# Fitting a helical minibinder to a fibronectin type-III sheet

A β-sheet surface that mixes tyrosines, aliphatic side chains and small polar groups poses a double problem: a binder must cover the hydrophobic atoms without stranding the polar ones away from hydrogen-bond partners. The target here, a fibronectin type-III domain-containing protein from Streptomyces, presents such a surface.

Target sequence: MNISMRKRAATVLTAAAIMVGGTMTVGASTAAAADIPPNVKFYYNNLGGGTYGIIGYSGNSVVGTGYWYADGDKLQAVDPSRDGYGIAAYLGTSPVREASTYGHNSPYTATKTGNLPEGRKYSFWICLGGNDGQICSDTLTVAA

Starting binder: QKKKQEKEDKKALKRIFNIFLWPVEVLIVVVIEDVLKGEPGVEENQDKFIDAEYDAQTEDASPKVKKIAKKIFKFLKKILKLLVKIAEALKAQ

The two are predicted to dock like this:
């Protein structure tokens, strides 16, 4: 039996860590470059089935979401709005694999696929910004 | 055969449902923080996020899955609006 929505809401209001389903890491940004969004926060989750997600915020605005899907060896970056900032998702292959929304009008979804050795471990992360500067999340270890 | 398509639809809906649960949990944390800080535009920003996620997650989905997912994501928008109101009420205490 799943926890009722009322119980989940009460739990979040009294403790922030339990219901995210993973670690919550807050990244700091500097405002030195024009493309780098201010006040960046990242939220991370293992979504099951070899799928991982990272959401990037600037203040109260979502900048984008990156996904890794082990099923199909798929890297995805989703840019939801025309706020002047994009998102790129990365996989630590040699060379690094990128799915980038930089230079595209929002909303936009970038996708990159390509076969990888089954079960091989790679770093997965996202960056927010654009071609002239970006701020990046911590890495997650994912498998192909 | 129709059963192969139905099996693919169920797999797609399970994936979308898993992603749906994560945004709710993340958005609850962010919404509460932003409302307590007095940040403007919280509901509009969450609506944009949900719309983009709907488009991304249903990009390759059958029309049946798109219709079901649209109802789910619309319901999520309503839940998040309620959570904003609850957080505002808690701040006012």
């Amino acid at each position: 039996m799943n926890i009722s929505m009322r119980k989940r809401a009460a739990t979040v209001l009294t403790a922030a860590a339990i219901m995210v389903g993973g670690t919550m890491t807050v990244g700091a940004s500097t405002a030195a470059a024009a493309d780098i969004p201010p006040n960046v926060k990242f939220y991370y989750n293992n979504l099951g089935g070899g799928t991982y997600g990272i959401i990037g915020y600037s203040g109260n605005s979502v900048v984008g979401t990156g996904y890794w899907y082990a099923d199909g060896d798929k890297l995805q970056a989703v840019d939801p709005s025309r706020d002047g900032y994009g998102i790129a998702a990365y996989l630590g292959t040699s060379p690094v694999r990128e799915a980038s929304t930089y230079g595209h009008n929002s909303p936009y979804t970038a996708t990159k696929t390509g076969n990888l050795p089954e079960g091989r471990k790679y770093s997965f992360w996202i960056c927010l910004g654009g071609n002239d500067g970006q701020i990046c999340s911590d890495t997650l270890t994912v498998a192909a | 055969q129709k059963k192969k398509q139905e099996k693919e639809d169920k797999k797609a809906l399970k994936r979308i449902f898993n992603i749906f649960l994560w945004p709710v949990e993340v958005l609850i944390v962010v919404v509460i923080e932003d409302v307590l800080k007095g940040e403007p535009g919280v509901e509009e920003n969450q609506d944009k996020f949900i719309d983009a996620e709907y488009d991304a997650q249903t990009e390759d989905a059958s029309p049946k899955v798109k219709k079901i997912a649209k109802k789910i994501f619309k319901f999520l928008k309503k839940i998040l609006k309620l959570l904003v109101k609850i957080a505002e009420a808690l701040k006012a205490q």

All structures and outcomes below come from a structural model, so they are plausible predictions that no measurement has checked. Each round makes one or more swaps in the template, the best version of this three-helix binder so far.

## The two helices facing the sheet

In round 1, E33->W/F49->Y/E53->R is expected to give a weaker binder. In the template's helix 2, F49 rests on target I55 and V62, and E53 hydrogen-bonds to target T65 and Y67; E33 in helix 1 has no steady partner. The variant cannot be placed reliably, although reversing the charge at position 53 is a plausible cause.

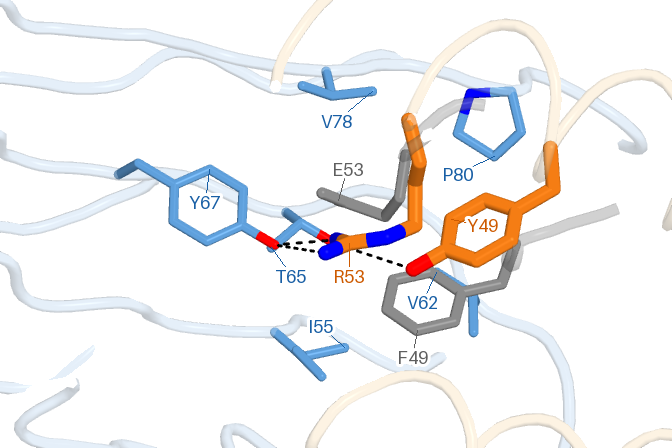
F49->Y/E53->R near target I55, V62, T65 and Y67, with old side chains gray, new ones orange and target residues blue. The close-ups each come from a single predicted structure, whose polar contacts are dashed; the text follows the consensus of the predictions, so the two can differ.

With W22->H/P40->H in round 2, the modelled interaction gets weaker. W22 in helix 1 spreads over target Y44, N45, L47, G53, I54, I55 and Y67, while loop residue P40 makes a backbone hydrogen bond to target N60. No dependable pose emerges, perhaps because histidine is too small and polar to replace the indole.

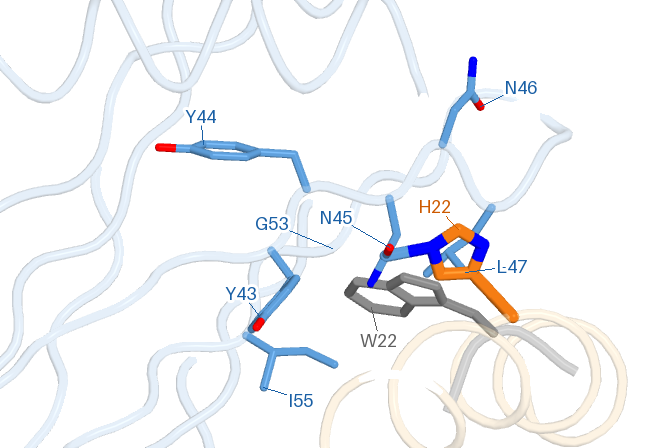
W22->H beside target Y43, N45, L47 and I55.

Round 3, K37->M/A52->M/E53->H, is computed to be unfavorable. Replacing K37 removes a positive charge near target K41, but the other swaps enlarge an alanine lying against target P80 and remove the hydrogen-bonding glutamate. The pose is uncertain, and these effects cannot be separated.

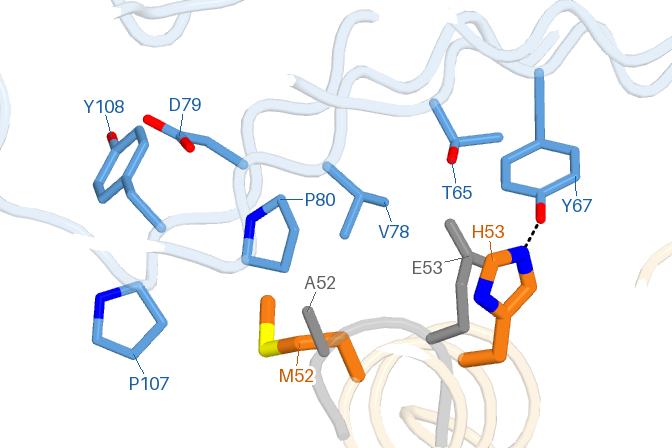
A52->M/E53->H near target T65, Y67 and P80.

## The connecting loop

Round 4 makes G41->L, and the modelled interaction gets stronger. Neither residue holds a steady target contact, so contacts do not explain the gain; leucine may restrict a loop that glycine leaves flexible. This design becomes the template.

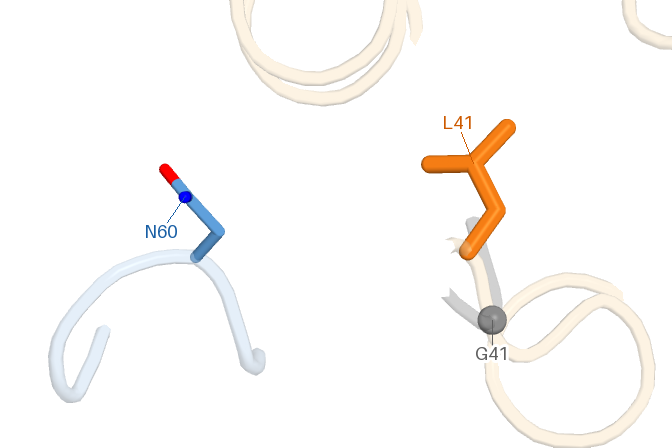
G41->L with target N60.

## The central patch and its borders

In round 5, W22->F/L83->I leaves the modelled interaction about unchanged. The pose shifts, but phenylalanine covers the same target residues as tryptophan, suggesting that another hydrophobic ring can serve here. Position 83 in helix 3 loses only a glancing contact with target L13. Neither swap is kept.

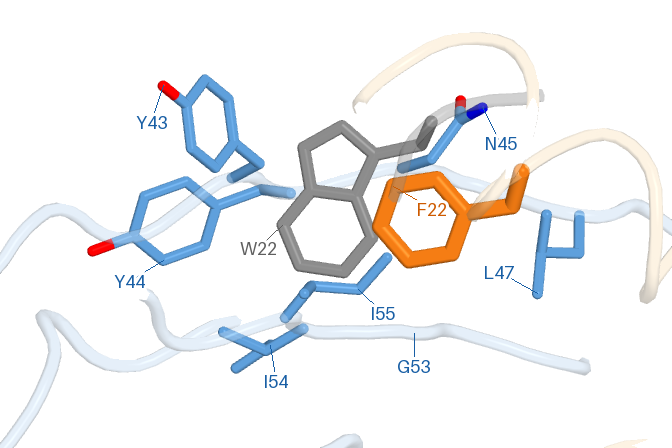
W22->F among target Y43, L47, G53 and I55.

Round 6, V30->Y/E53->S, is expected to produce a much weaker binder. V30 in helix 1 fits against target Y57 and N60, where tyrosine may be too bulky, and serine may fall short of target T65 and Y67. Without a reliable pose, both explanations remain inferences.

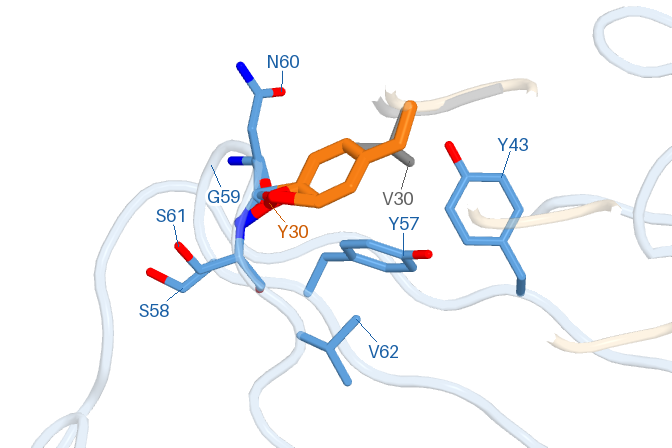
V30->Y near target Y43, Y57 and N60.

D34->Q/A52->I, in round 7, is computed to be strongly unfavorable. In the template, D34 hydrogen-bonds to target N60 and A52 meets target P80. The variant has no settled placement; a branched side chain at position 52 could push helix 2 away, or glutamine could disturb the hydrogen bond.

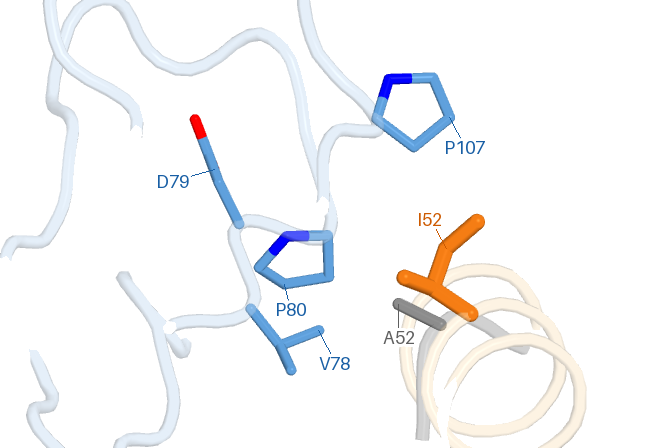
A52->I beside target V78, D79 and P80.

Round 8 tries N18->K, with essentially no change in predicted binding. Either side chain only grazes target L47 from helix 1, which may explain the tolerance for added charge. The template keeps N18.

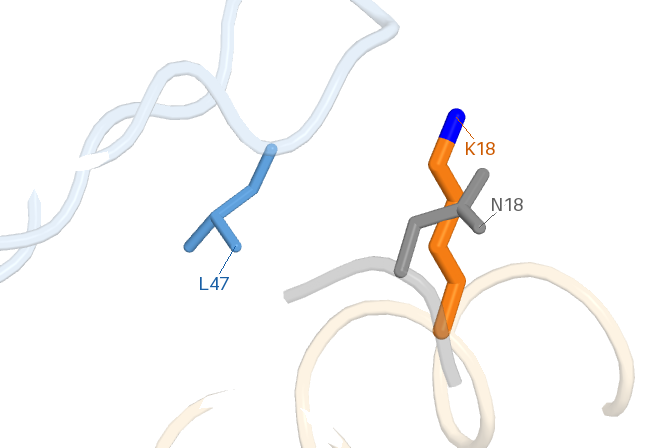
N18->K beside target L47.

After F49->M in round 9, the modelled interaction stays about the same. Phenylalanine touches target V62 and P80, whereas methionine retains only V62. A flexible hydrophobic chain apparently suffices, but the swap is not adopted.

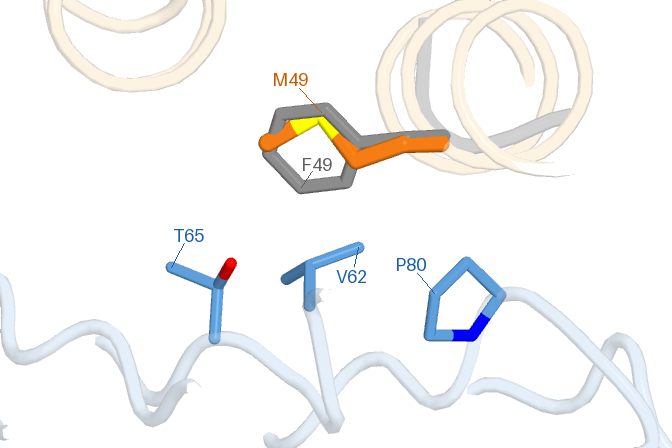
F49->M near target V62, T65 and P80.

Round 10 pairs I19->W/F49->I, and the modelled interaction gets much weaker. I19 in helix 1 nestles among target L47, T51 and Y67, where an indole may not fit. Branched isoleucine may also suit target V62 less well than phenylalanine or methionine does. No trustworthy pose distinguishes these possibilities.

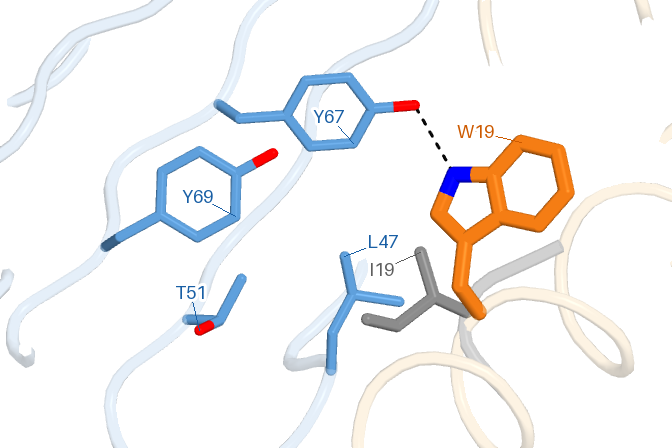
I19->W among target L47, T51, Y67 and Y69.

## Polar groups beside the tyrosines

Round 11, N18->K/V29->E/V30->T, is expected to yield a stronger binder. Threonine resembles valine in shape but carries a hydroxyl, and T30 now hydrogen-bonds to target Y57 while still lying against it. E29 gives up valine's contact with target V20, and K18 brushes target L47 and G48. The hydrogen bond is an attractive explanation, though its effect is not isolated. All three swaps enter the template.

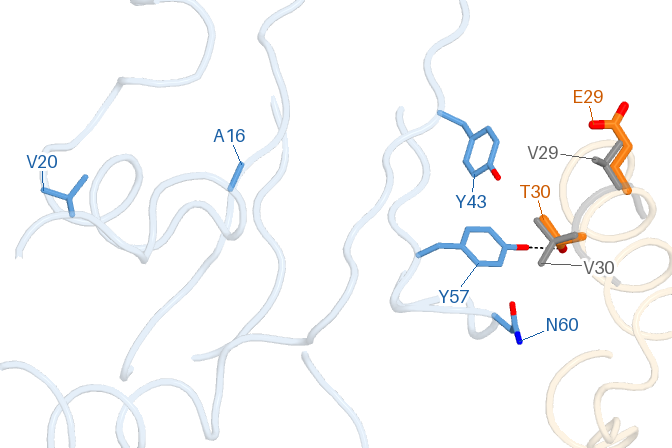
V29->E/V30->T with target V20, Y43, Y57 and N60.

In round 12, W22->F/T30->V/E53->Q is computed to be highly unfavorable. F22 keeps tryptophan's partners, but V30 cannot hydrogen-bond to target Y57 as threonine does. Q53 still bonds to target T65 and Y67, yet loses the charge and the packing against Y67. Since F22 is tolerated in round 5, suspicion falls on the other two swaps.

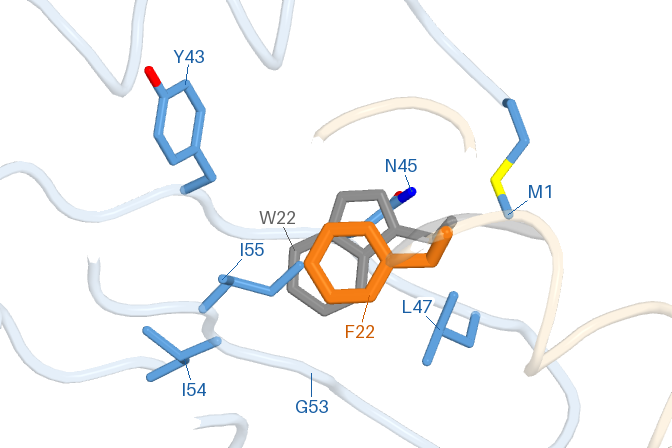
W22->F near target Y43, L47 and I55, with the old binder laid onto the new pose.

## Positions away from the contact face

With Q1->N/A87->G in round 13, the modelled interaction gets weaker. Neither position has a steady target contact before or after, yet the pose moves and T30 loses its hydrogen bond to target Y57. Glycine may loosen helix 3, an indirect effect that contacts cannot establish.

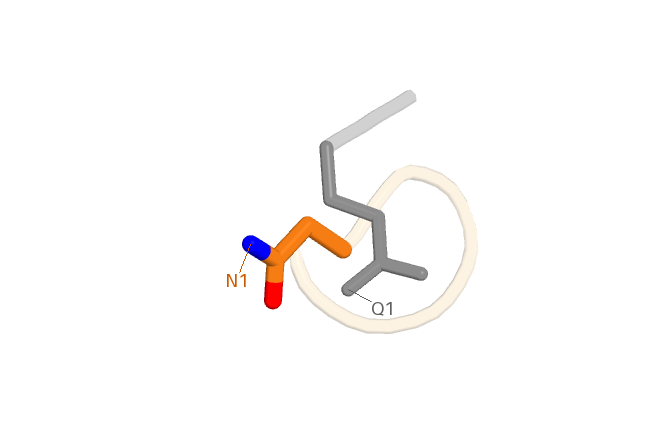
Q1->N, with no target residue close enough to draw.

## Along helix 2

Round 14, K48->I/F49->W, is expected to make a weaker binder. I48 settles on target P80 and S81, where lysine only skims P80, and W49 adds target I55 and T65 to phenylalanine's partners. However, the binder shifts, separating I19 from target T51 and Y69, and W22 from target Y43. Despite other new contacts, bulk on one helix may compromise the fit of its neighbor.

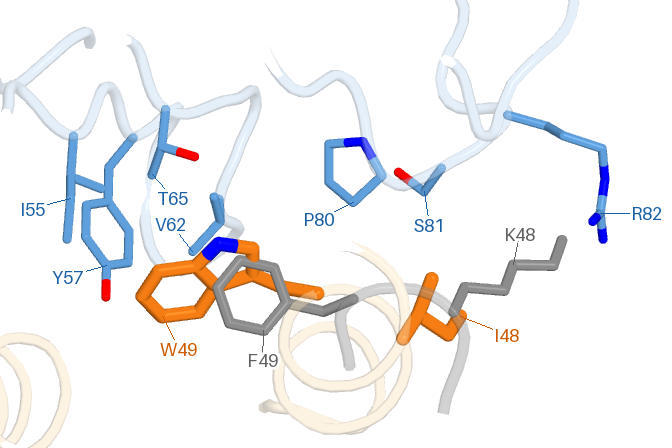
K48->I/F49->W near target I55, V62, P80 and S81.

The modelled interaction becomes far weaker with E53->N/A56->L in round 15. Asparagine has less reach toward target T65 and Y67 than glutamate, and leucine may crowd target V78, which alanine already touches. The variant's placement is too uncertain to confirm either idea.

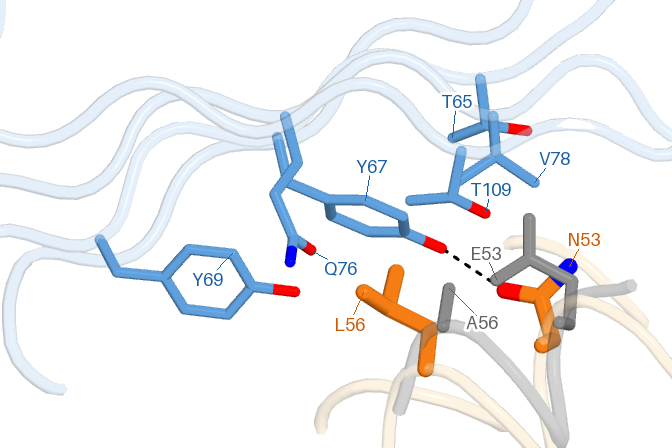
E53->N/A56->L near target T65, Y67 and V78.

## Helix 1 and the adjoining loop

Round 16, P23->L/E88->K, is computed to be strongly favorable. Direct contacts explain little: P23 grazes target I55 and Y67, L23 grazes only I55, and position 88 in helix 3 has no steady partner. Proline lacks the backbone NH used in helical hydrogen bonding, so replacing it may regularize helix 1, though K88 could also contribute. In the shifted pose, K11 forms a salt bridge with target D71, R15 meets target Y69 and K18 rests on target L47, while I19 and V26 shed some contacts. Both swaps join the template.

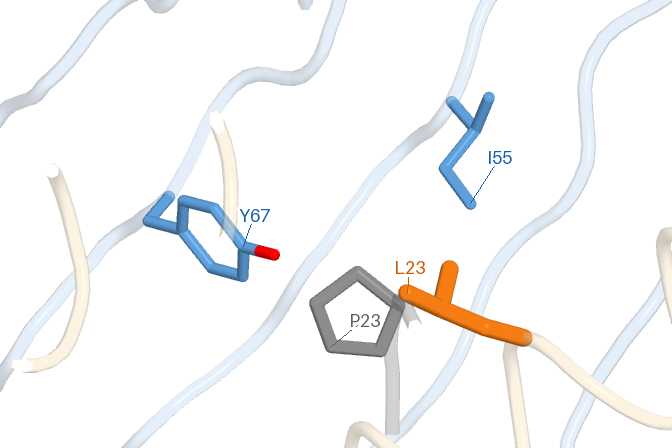
P23->L beside target I55 and Y67.

Round 17 introduces T30->V/E39->Q/L41->D, and a weaker binder is expected. V30 lies against target Y43 and Y57 but loses a backbone hydrogen bond to target N60. Q39 gives up glutamate's hydrogen bonds to target N39 and N60, and D41 loses leucine's slight touch on N60. A salt bridge to target K41 passes from E33 to E29. The disrupted polar network probably outweighs the replacement contacts.

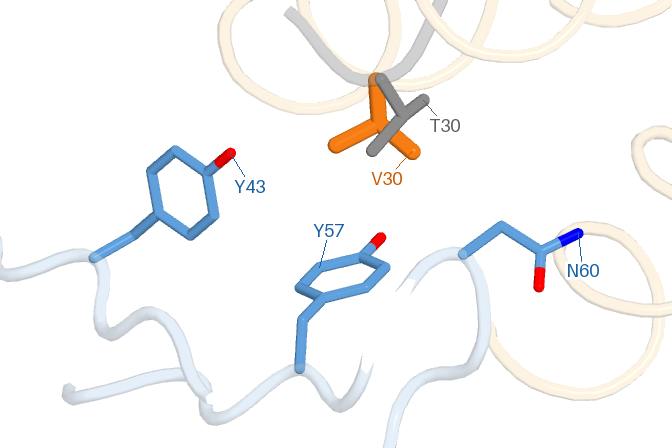
T30->V near target Y43, Y57 and N60.

With W22->M/L27->I in round 18, the modelled interaction gets much weaker. Methionine reaches target Y67 but abandons target Y43, Y44, G53 and I54, suggesting that a thin chain cannot replace a flat ring here. I27 loses a marginal contact with target Y57, and binder Q46 loses hydrogen bonds to target Y57 and N60.

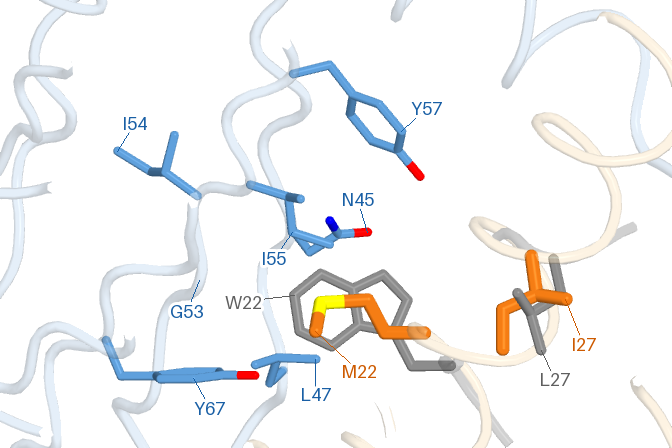
W22->M/L27->I near target L47, I55, Y57 and Y67.

## What this target wants from a binder

The best design is the round 16 template, carrying N18->K/P23->L/V29->E/V30->T/G41->L/E88->K. It is expected to be a much stronger binder than the starting design.

Final sequence: QKKKQEKEDKKALKRIFKIFLWLVEVLIETVIEDVLKGEPLVEENQDKFIDAEYDAQTEDASPKVKKIAKKIFKFLKKILKLLVKIAKALKAQ

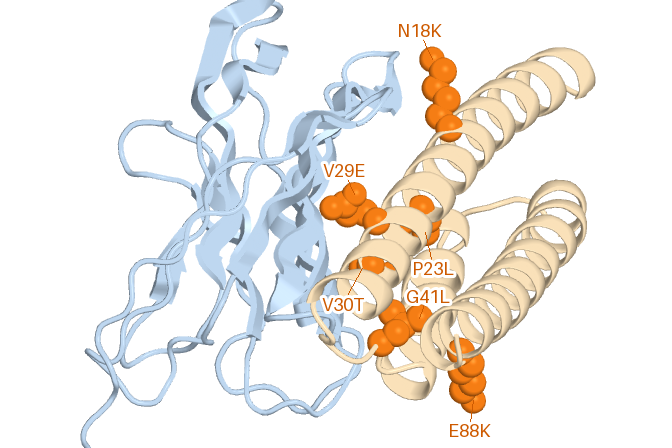
The final complex, with the target pale blue, the binder pale orange and side chains that differ from the start as orange spheres.

The predictions favor a hydrophobic aromatic ring at binder position 22, over target G53 and I55, flanked by aliphatic I19 and V26. On helix 2, they favor phenylalanine or methionine at 49, alanines at 52 and 56 against target P80 and V78, and glutamate at 53 for target T65 and Y67. Polar T30, E39 and Q46 suit the region around target Y57 and N60, while K11 and E33 complement target D71 and K41.

Designs with leucine in place of binder P23 and G41 fare better, possibly through backbone effects. The predictions discourage extra bulk at 19, 30, 52 and 56, histidine or methionine at 22, and replacing E53, although each of these cautions rests on swaps made in combination.